Researcher: The target is an amidohydrolase from Bacteria candidate phyla.

Target sequence: MIYLLINAVVHTHDDSLPIAQALAVRDGRIVEVGGSDEILWLREDDYEVIDLDGRTVVPVSGMLAPGKPANFNVLDGENTVEAWLEGVRRMVRP

Starting minibinder: MTEAERREREMARLFKKLARAVKRYQRNRGSGEGEEALEEIARLSREFLPLADPRHAAFAIRYVSRLL

Predicted structure:
């Protein structure tokens, strides 16, 4: 399954692109990181698009870059509202 | 529809074709189909880059370079 997560503030911890607005995830790994419009260019019929509504995305550890594991948290303000581990999405109870 | 909106739609259209051509090249390295895909990548890049601002161009270059 391929997910396109858009409309976010992505802290990549990658010095070459420290802040992004979207990422693509496939089979538990990050495929691409970039602007929402650029990530949407990758859309195919069977991809799932997730609008993160301006929320912040932070890596669990390491960085969010192509080839790296899709391990990150989605924050609404200071609260974690989603946790992604190896591309598996889990909603976090407030 | 504004000129900026038309340009954005055209960039999106061209980039989708470019991304598909890159995937076709990857699947067909070392064959005639792969050579055709490479020529198409070159043609589509020449059409795309004049429409792209520096951010979009950097993204496209990064994407293509990673997959070749």
């Amino acid at each position: 399954m391929i997910y396109l997560l858009i409309n976010a503030v992505v802290h990549t911890h990658d010095d070459s692109l420290p802040i992004a607005q979207a990422l693509a995830v496939r089979d538990g790994r990050i495929v691409e990181v970039g602007g929402s419009d650029e990530i949407l260019w990758l859309r195919e019929d069977d991809y799932e698009v997730i609008d993160l509504d301006g929320r912040t995305v932070v890596p669990v550890s390491g960085m969010l870059a192509p080839g790296k594991p899709a391990n990150f948290n989605v924050l609404d303000g200071e609260n974690t509202v989603e946790a992604w581990l190896e591309g598996v999405r889990r909603m976090v109870r407030p | 529809m504004t000129e900026a909106e038309r340009r954005e739609r055209e960039m999106a259209r061209l980039f989708k074709k470019l991304a598909r051509a890159v995937k076709r090249y990857q699947r067909n390295r070392g064959s005639g189909e792969g050579e055709e895909a490479l020529e198409e990548i070159a043609r589509l890049s020449r059409e795309f880059l004049p429409l792209a601002d520096p951010r979009h161009a950097a993204f496209a270059i990064r994407y293509v370079s990673r997959l070749l």

Modeller: All structures and binding changes here are a computer model's predictions, not measurements.

Researcher: What does Ala19Arg + Leu67Arg do to the starting binder?

Modeller: The modelled interface improves, making this the current lead. Neither old side chain had a steady partner. Arg19, in the first helix, now lies against the target's Leu42, hydrogen bonds to its backbone and forms a salt bridge with Glu44. Arg67, in the third helix, pairs with the target's Glu32. Long, positive side chains plausibly suit these acidic spots, though either change could account for the gain.

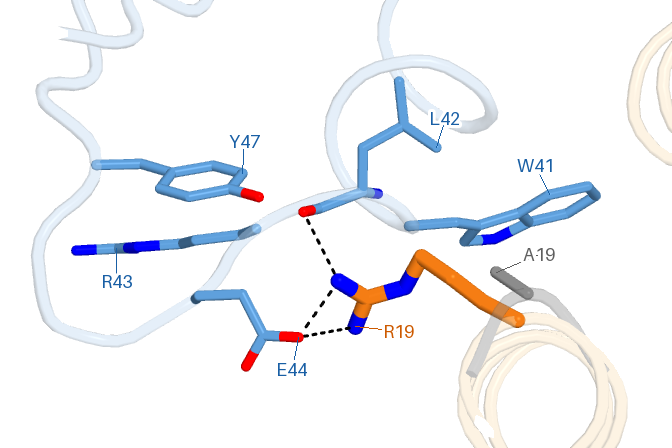
Ala19Arg near target Trp41, Leu42, Arg43 and Glu44, with the old side chain gray, the new one orange and target residues blue. Throughout, dashed lines are the polar contacts of just the one model drawn; only those that persist from model to model count as bonds in the text.

Researcher: And Phe15Tyr + Phe59Thr?

Modeller: A large predicted loss, so the lead stands. Phe15 rested on the target's Trp41 and Leu42, and Phe59 on its Glu32, Glu38 and Trp41. The variant cannot be placed reliably. Adding a hydroxyl to one ring and removing the other ring may spoil a largely hydrophobic contact.

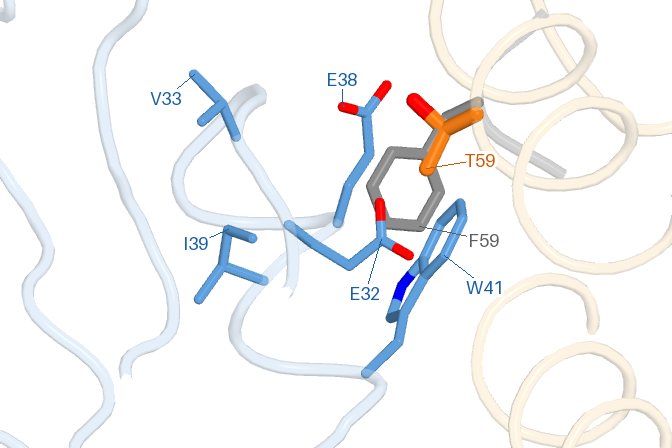
Phe59Thr overlaid on the earlier pose, near target Glu32, Glu38 and Trp41.

Researcher: How does Met11Leu + His56Asp fare?

Modeller: It is predicted to bind more tightly and becomes the current lead. Leu11 only grazes the target's Trp41, as methionine did. Asp56, in the third helix, keeps histidine's contact with Trp41 and trades a hydrogen bond to target Asp37 for a backbone-mediated one with Glu38. The binder's Phe59 also reaches target Ile39. Yet Asp56 sits near a like charge and the binder's Arg55 loses its salt bridges, so the contacts don't fully explain the gain.

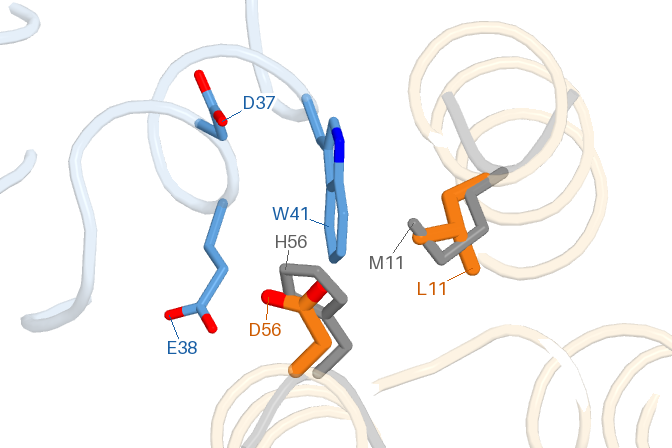
His56Asp + Met11Leu beside target Asp37, Glu38 and Trp41.

Researcher: What about Ala12Asp + Leu18Ile?

Modeller: The modelled interface deteriorates, and neither change is kept. Asp12, in the first helix, lies against the target's Trp41, which alanine only brushed. Position 18 has no lasting target contact either way, so the contacts leave the loss unexplained. Beta-branched isoleucine may suit the helix less well than leucine.

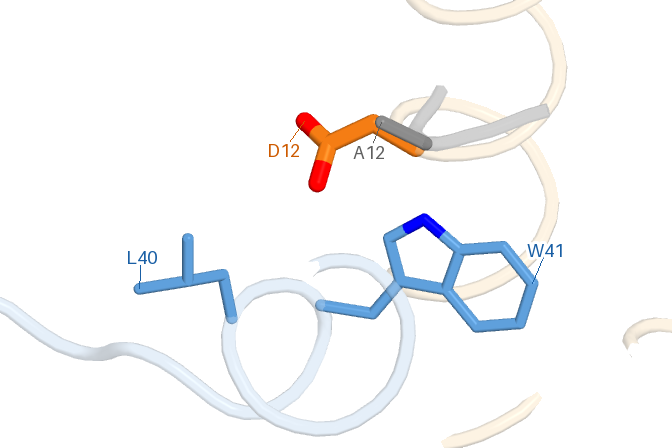
Ala12Asp beside target Leu40 and Trp41.

Researcher: And Ala12Asp + Lys16Gln?

Modeller: A predicted gain, and this is now the current lead. Asp12 again meets the target's Trp41, but also forms a salt bridge with its Arg43. Gln16 hydrogen bonds to the Trp41 backbone, where lysine made only glancing contact with that residue. The binder's Arg19 gives up target Glu44 and gains a bond to the Arg43 backbone. Since Ala12Asp appears in both a loss and a gain, its companion change evidently matters.

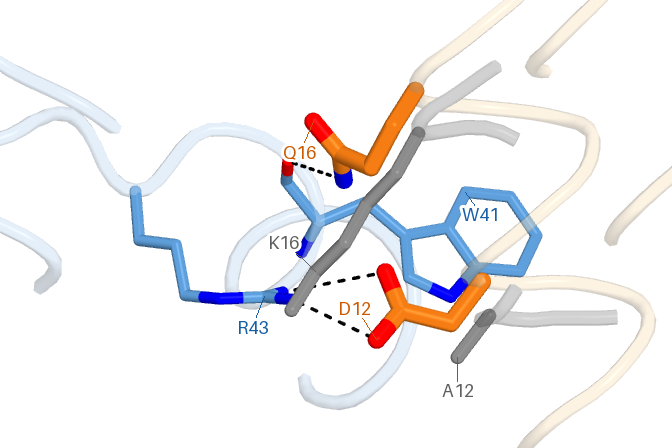
Ala12Asp + Lys16Gln beside target Trp41 and Arg43.

Researcher: What happens with Asp12Glu + Leu68Ile?

Modeller: The design is predicted to bind more weakly, so the lead stays. Glu12 keeps the charge and the contact with target Trp41, but loses the salt bridge to Arg43, suggesting that side-chain length matters. The binder's Arg19 moves from the Arg43 backbone back to target Glu44. Position 68, at the binder's tip, has no regular partner before or after.

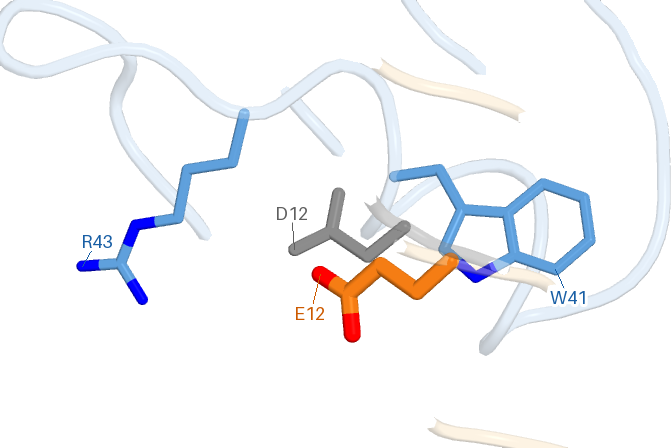
Asp12Glu beside target Trp41 and Arg43.

Researcher: What comes of Leu11Met + Arg66Leu?

Modeller: The modelled interface deteriorates sharply, and both are dropped. Arg66, in the third helix, paired with the target's Glu32 and rested against its Pro66. Leucine cannot form that salt bridge and hardly reaches Glu32, a likely cost. Met11 gains contact with target Trp41, but the binder's Asp12 loses both Trp41 and Arg43, so the disturbance extends to the first helix.

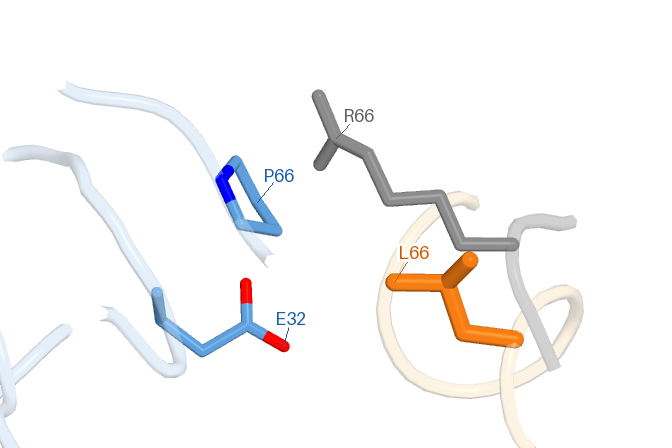
Arg66Leu beside target Glu32 and Pro66.

Researcher: How about Glu8Lys + Tyr63Arg?

Modeller: The predicted loss is large, leaving the lead unchanged. Glu8 hydrogen bonded to the target's Trp41, close to its negative Asp37, while Tyr63 covered its Glu32 and Leu42. Positive charges might seem suitable here, but the model finds no dependable arrangement. Losing the hydrogen-bond acceptor or the ring may outweigh any attraction.

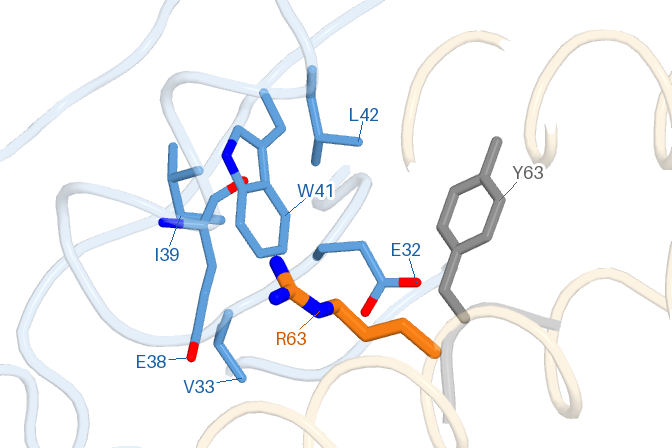
Tyr63Arg overlaid on the earlier pose, near target Glu32 and Leu42.

Researcher: And Gln16Ala + Asp56Leu?

Modeller: It is predicted to bind far more weakly and is set aside. Alanine cannot make Gln16's side-chain bond to the target's Trp41 backbone. Leucine removes Asp56's charge from beside target Glu38, but adds branched, nonpolar bulk near that acid. The docking becomes uncertain, so neither effect can be confirmed.

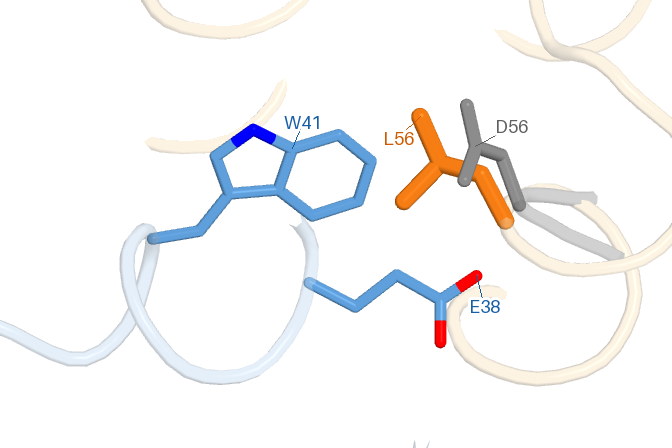
Asp56Leu overlaid on the earlier pose, near target Glu38 and Trp41.

Researcher: What does Glu8Pro + Tyr63Phe give?

Modeller: A steep predicted loss, so the lead holds. Pro8 gives up the hydrogen bond to target Trp41 and may distort the first helix. Phe63 keeps target Glu32 but loses Leu42. The binder's Arg7 and Leu11 settle against Trp41 while Asp12 loses its contacts, which suggests that this helix sits differently.

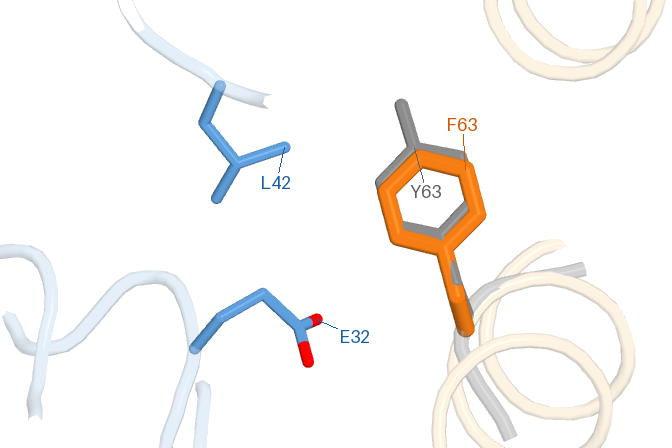
Tyr63Phe beside target Glu32 and Leu42.

Researcher: What about Phe15Trp + Phe59Leu?

Modeller: The modelled interface deteriorates badly, and the phenylalanines stay. In the lead, Phe59 spans the target's Glu32, Gly34, Glu38, Ile39, Trp41 and Leu42. Leucine may be too small for that surface, and tryptophan too large for Phe15's place against Trp41 and Leu42. With no trustworthy placement, hydrophobicity alone appears insufficient.

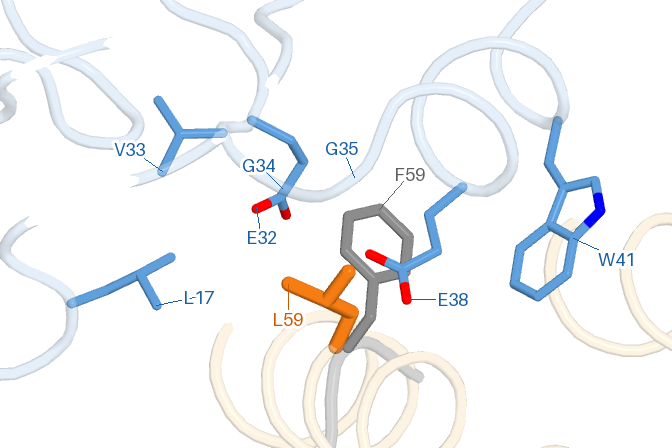
Phe59Leu overlaid on the earlier pose, near target Glu32, Gly34, Glu38 and Trp41.

Researcher: How does Arg55Ile + Arg67Gln turn out?

Modeller: Much weaker binding is predicted, and the lead is retained. There, Arg55 has regained a salt bridge with target Glu38, and Arg67 pairs with Glu32. Both replacements are neutral, and the binder's position becomes unclear. The third helix probably relies on positive charge to face these acids.

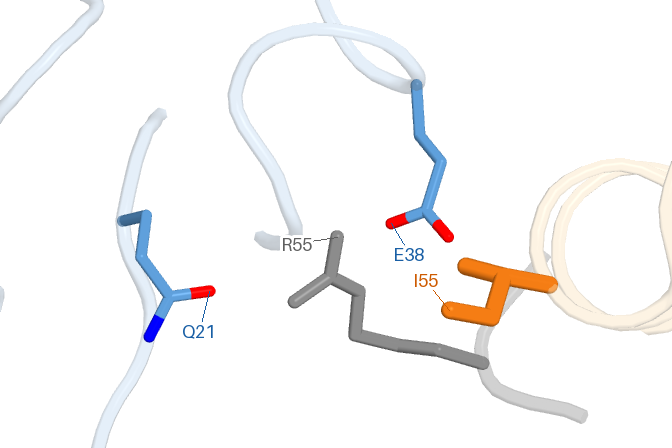
Arg55Ile beside target Gln21 and Glu38.

Researcher: And Glu8Tyr + Phe59Arg?

Modeller: This brings a large predicted loss and is not carried forward. Tyrosine replaces the carboxylate that bonded to target Trp41, while arginine puts a charge where Phe59 met the nonpolar Ile39 and Leu42. No convincing complex emerges, and nearby acids seem not to make up for the missing ring.

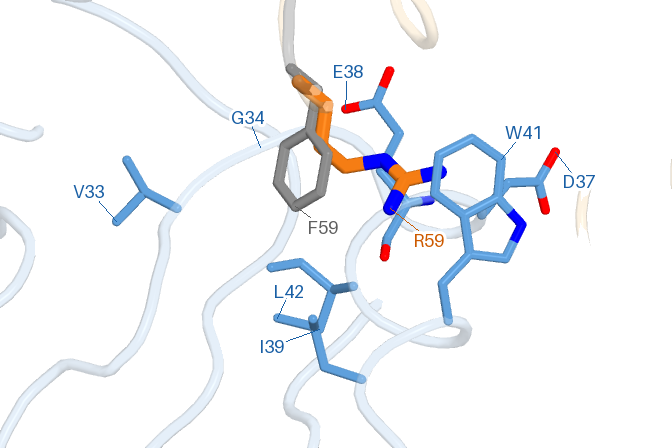
Phe59Arg overlaid on the earlier pose, near target Glu38, Ile39, Trp41 and Leu42.

Researcher: What is the effect of Gln16Tyr + Arg19Tyr?

Modeller: The modelled interface deteriorates greatly, so nothing changes in the lead. Gln16 and Arg19 bonded to the target's backbone from Trp41 to Arg43, where a helix gives way to a loop. The variant's placement is unreliable. Rigid rings may be unable to reach those backbone groups as flexible polar side chains do.

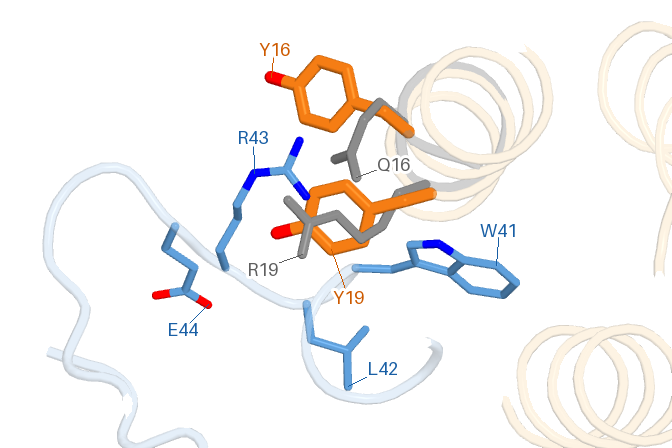
Arg19Tyr + Gln16Tyr overlaid on the earlier pose, near target Trp41, Leu42, Arg43 and Glu44.

Researcher: How about Asp12Gly + Arg67Phe?

Modeller: It is predicted to bind much more weakly and is discarded. Gly12 scarcely meets target Trp41, loses the salt bridge to Arg43 and may loosen the helix. Phe67 loses the pairing with target Glu32 and finds no replacement. New contacts from the binder's Glu8 and Leu11 to Trp41 apparently don't compensate.

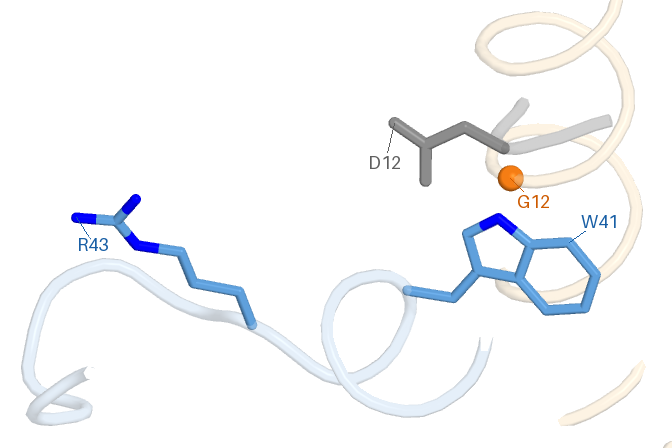
Asp12Gly beside target Trp41 and Arg43.

Researcher: And Phe15His + Phe59Tyr?

Modeller: A heavy predicted loss, and the lead remains. Both positions stay aromatic but become more polar, and the model cannot settle on a placement. Histidine may cover the target's Trp41 and Leu42 less well, and tyrosine's hydroxyl may not fit Phe59's site near target Gly34.

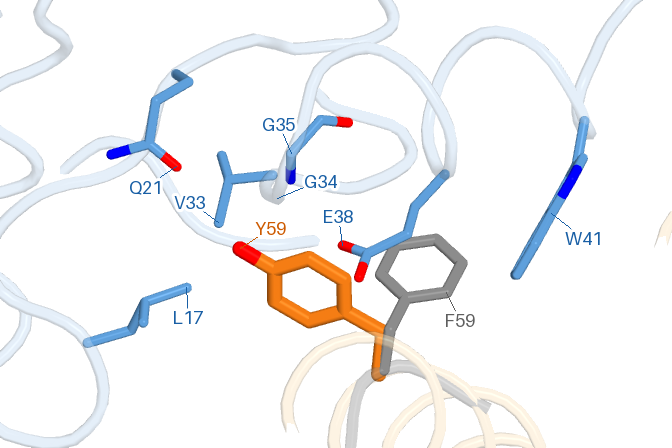
Phe59Tyr overlaid on the earlier pose, near target Val33, Gly34, Glu38 and Trp41.

Researcher: What happens with Arg19Ala + Phe59His?

Modeller: The modelled interface deteriorates severely, so both are rejected. Alanine removes the side chain that bonded to the backbone of target Leu42 and Arg43, and the docking is again in doubt. Earlier, the starting design had a defined interface with Ala19, which casts suspicion on the smaller, polar ring at 59 without isolating it.

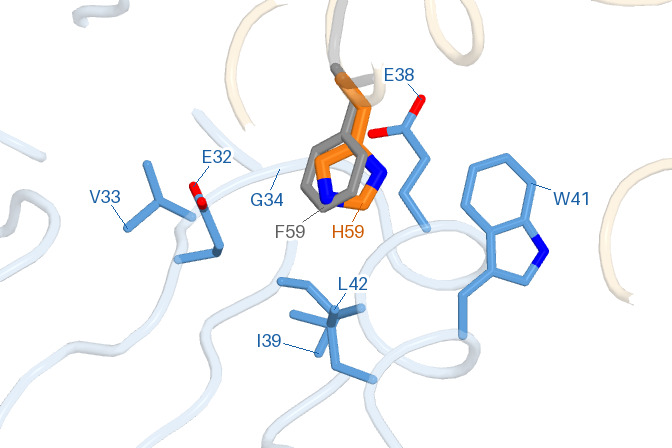
Phe59His overlaid on the earlier pose, near target Glu32, Glu38, Ile39 and Trp41.

Researcher: What does Glu8Val + Arg62Tyr do?

Modeller: Predicted binding falls a long way, and the lead is kept. Valine cannot reproduce Glu8's hydrogen bond to target Trp41 and is less suited to a helix. Arg62 only skimmed the target's Leu17 and Val33, so its contacts explain little. Without a credible arrangement, the cause stays open.

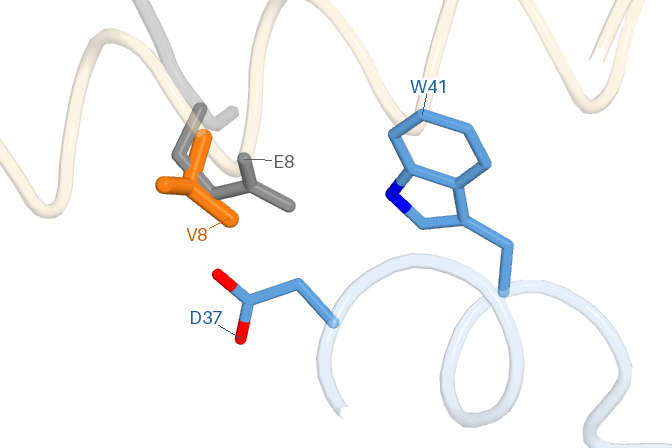
Glu8Val overlaid on the earlier pose, near target Asp37 and Trp41.

Researcher: And Gln16Phe + Arg55Lys?

Modeller: A large predicted loss, so neither is adopted. Phenylalanine cannot make Gln16's bond to the target's Trp41 backbone. Lysine keeps Arg55's charge, but may pair differently with target Glu38. The complex is too uncertain to show which matters more.

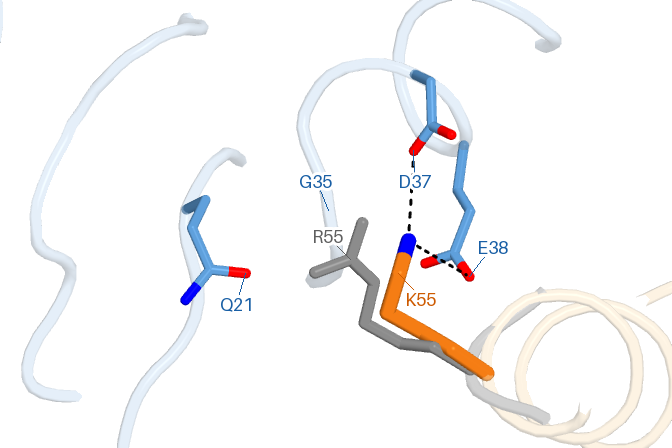
Arg55Lys beside target Gln21, Asp37 and Glu38.

Researcher: Which design is best overall?

Modeller: The one carrying Met11Leu + Ala12Asp + Lys16Gln + Ala19Arg + His56Asp + Leu67Arg. It is predicted to bind far more tightly than the start, and its interface is modelled with confidence.

Final sequence: MTEAERRERELDRLFQKLRRAVKRYQRNRGSGEGEEALEEIARLSREFLPLADPRDAAFAIRYVSRRL

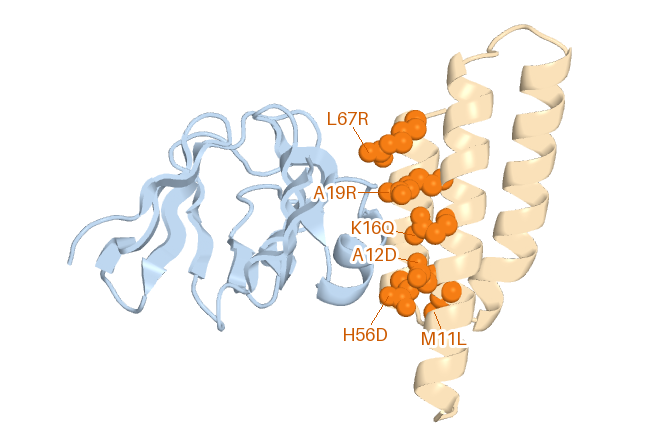
The whole final complex, with the target pale blue, the binder pale orange and side chains that differ from the start as orange spheres.

Researcher: What does this target want from a binder?

Modeller: The predictions favor a hydrophobic centre around the target's Trp41 and Leu42, supplied by the binder's Phe15, Phe48, Phe59 and Tyr63. Along the first helix, they favor polar partners: Glu8 for target Trp41, the short Asp12 for target Arg43, and Gln16 and Arg19 for the backbone from Trp41 to Arg43. On the third helix, they favor positive side chains, with Arg55 facing target Glu38 and Arg66 and Arg67 facing target Glu32, alongside a small, polar Asp56.

They disfavor resizing the central rings or making them polar, replacing the backbone-binding side chains with rings or alanine, neutralizing those arginines, and putting proline or glycine in the first helix. Charge matching alone is a poor guide, since Glu8 and Asp56 both remain beside target acids. Because every change came paired with another, these preferences are inferences, and they are firmer for groups of positions than for any single residue.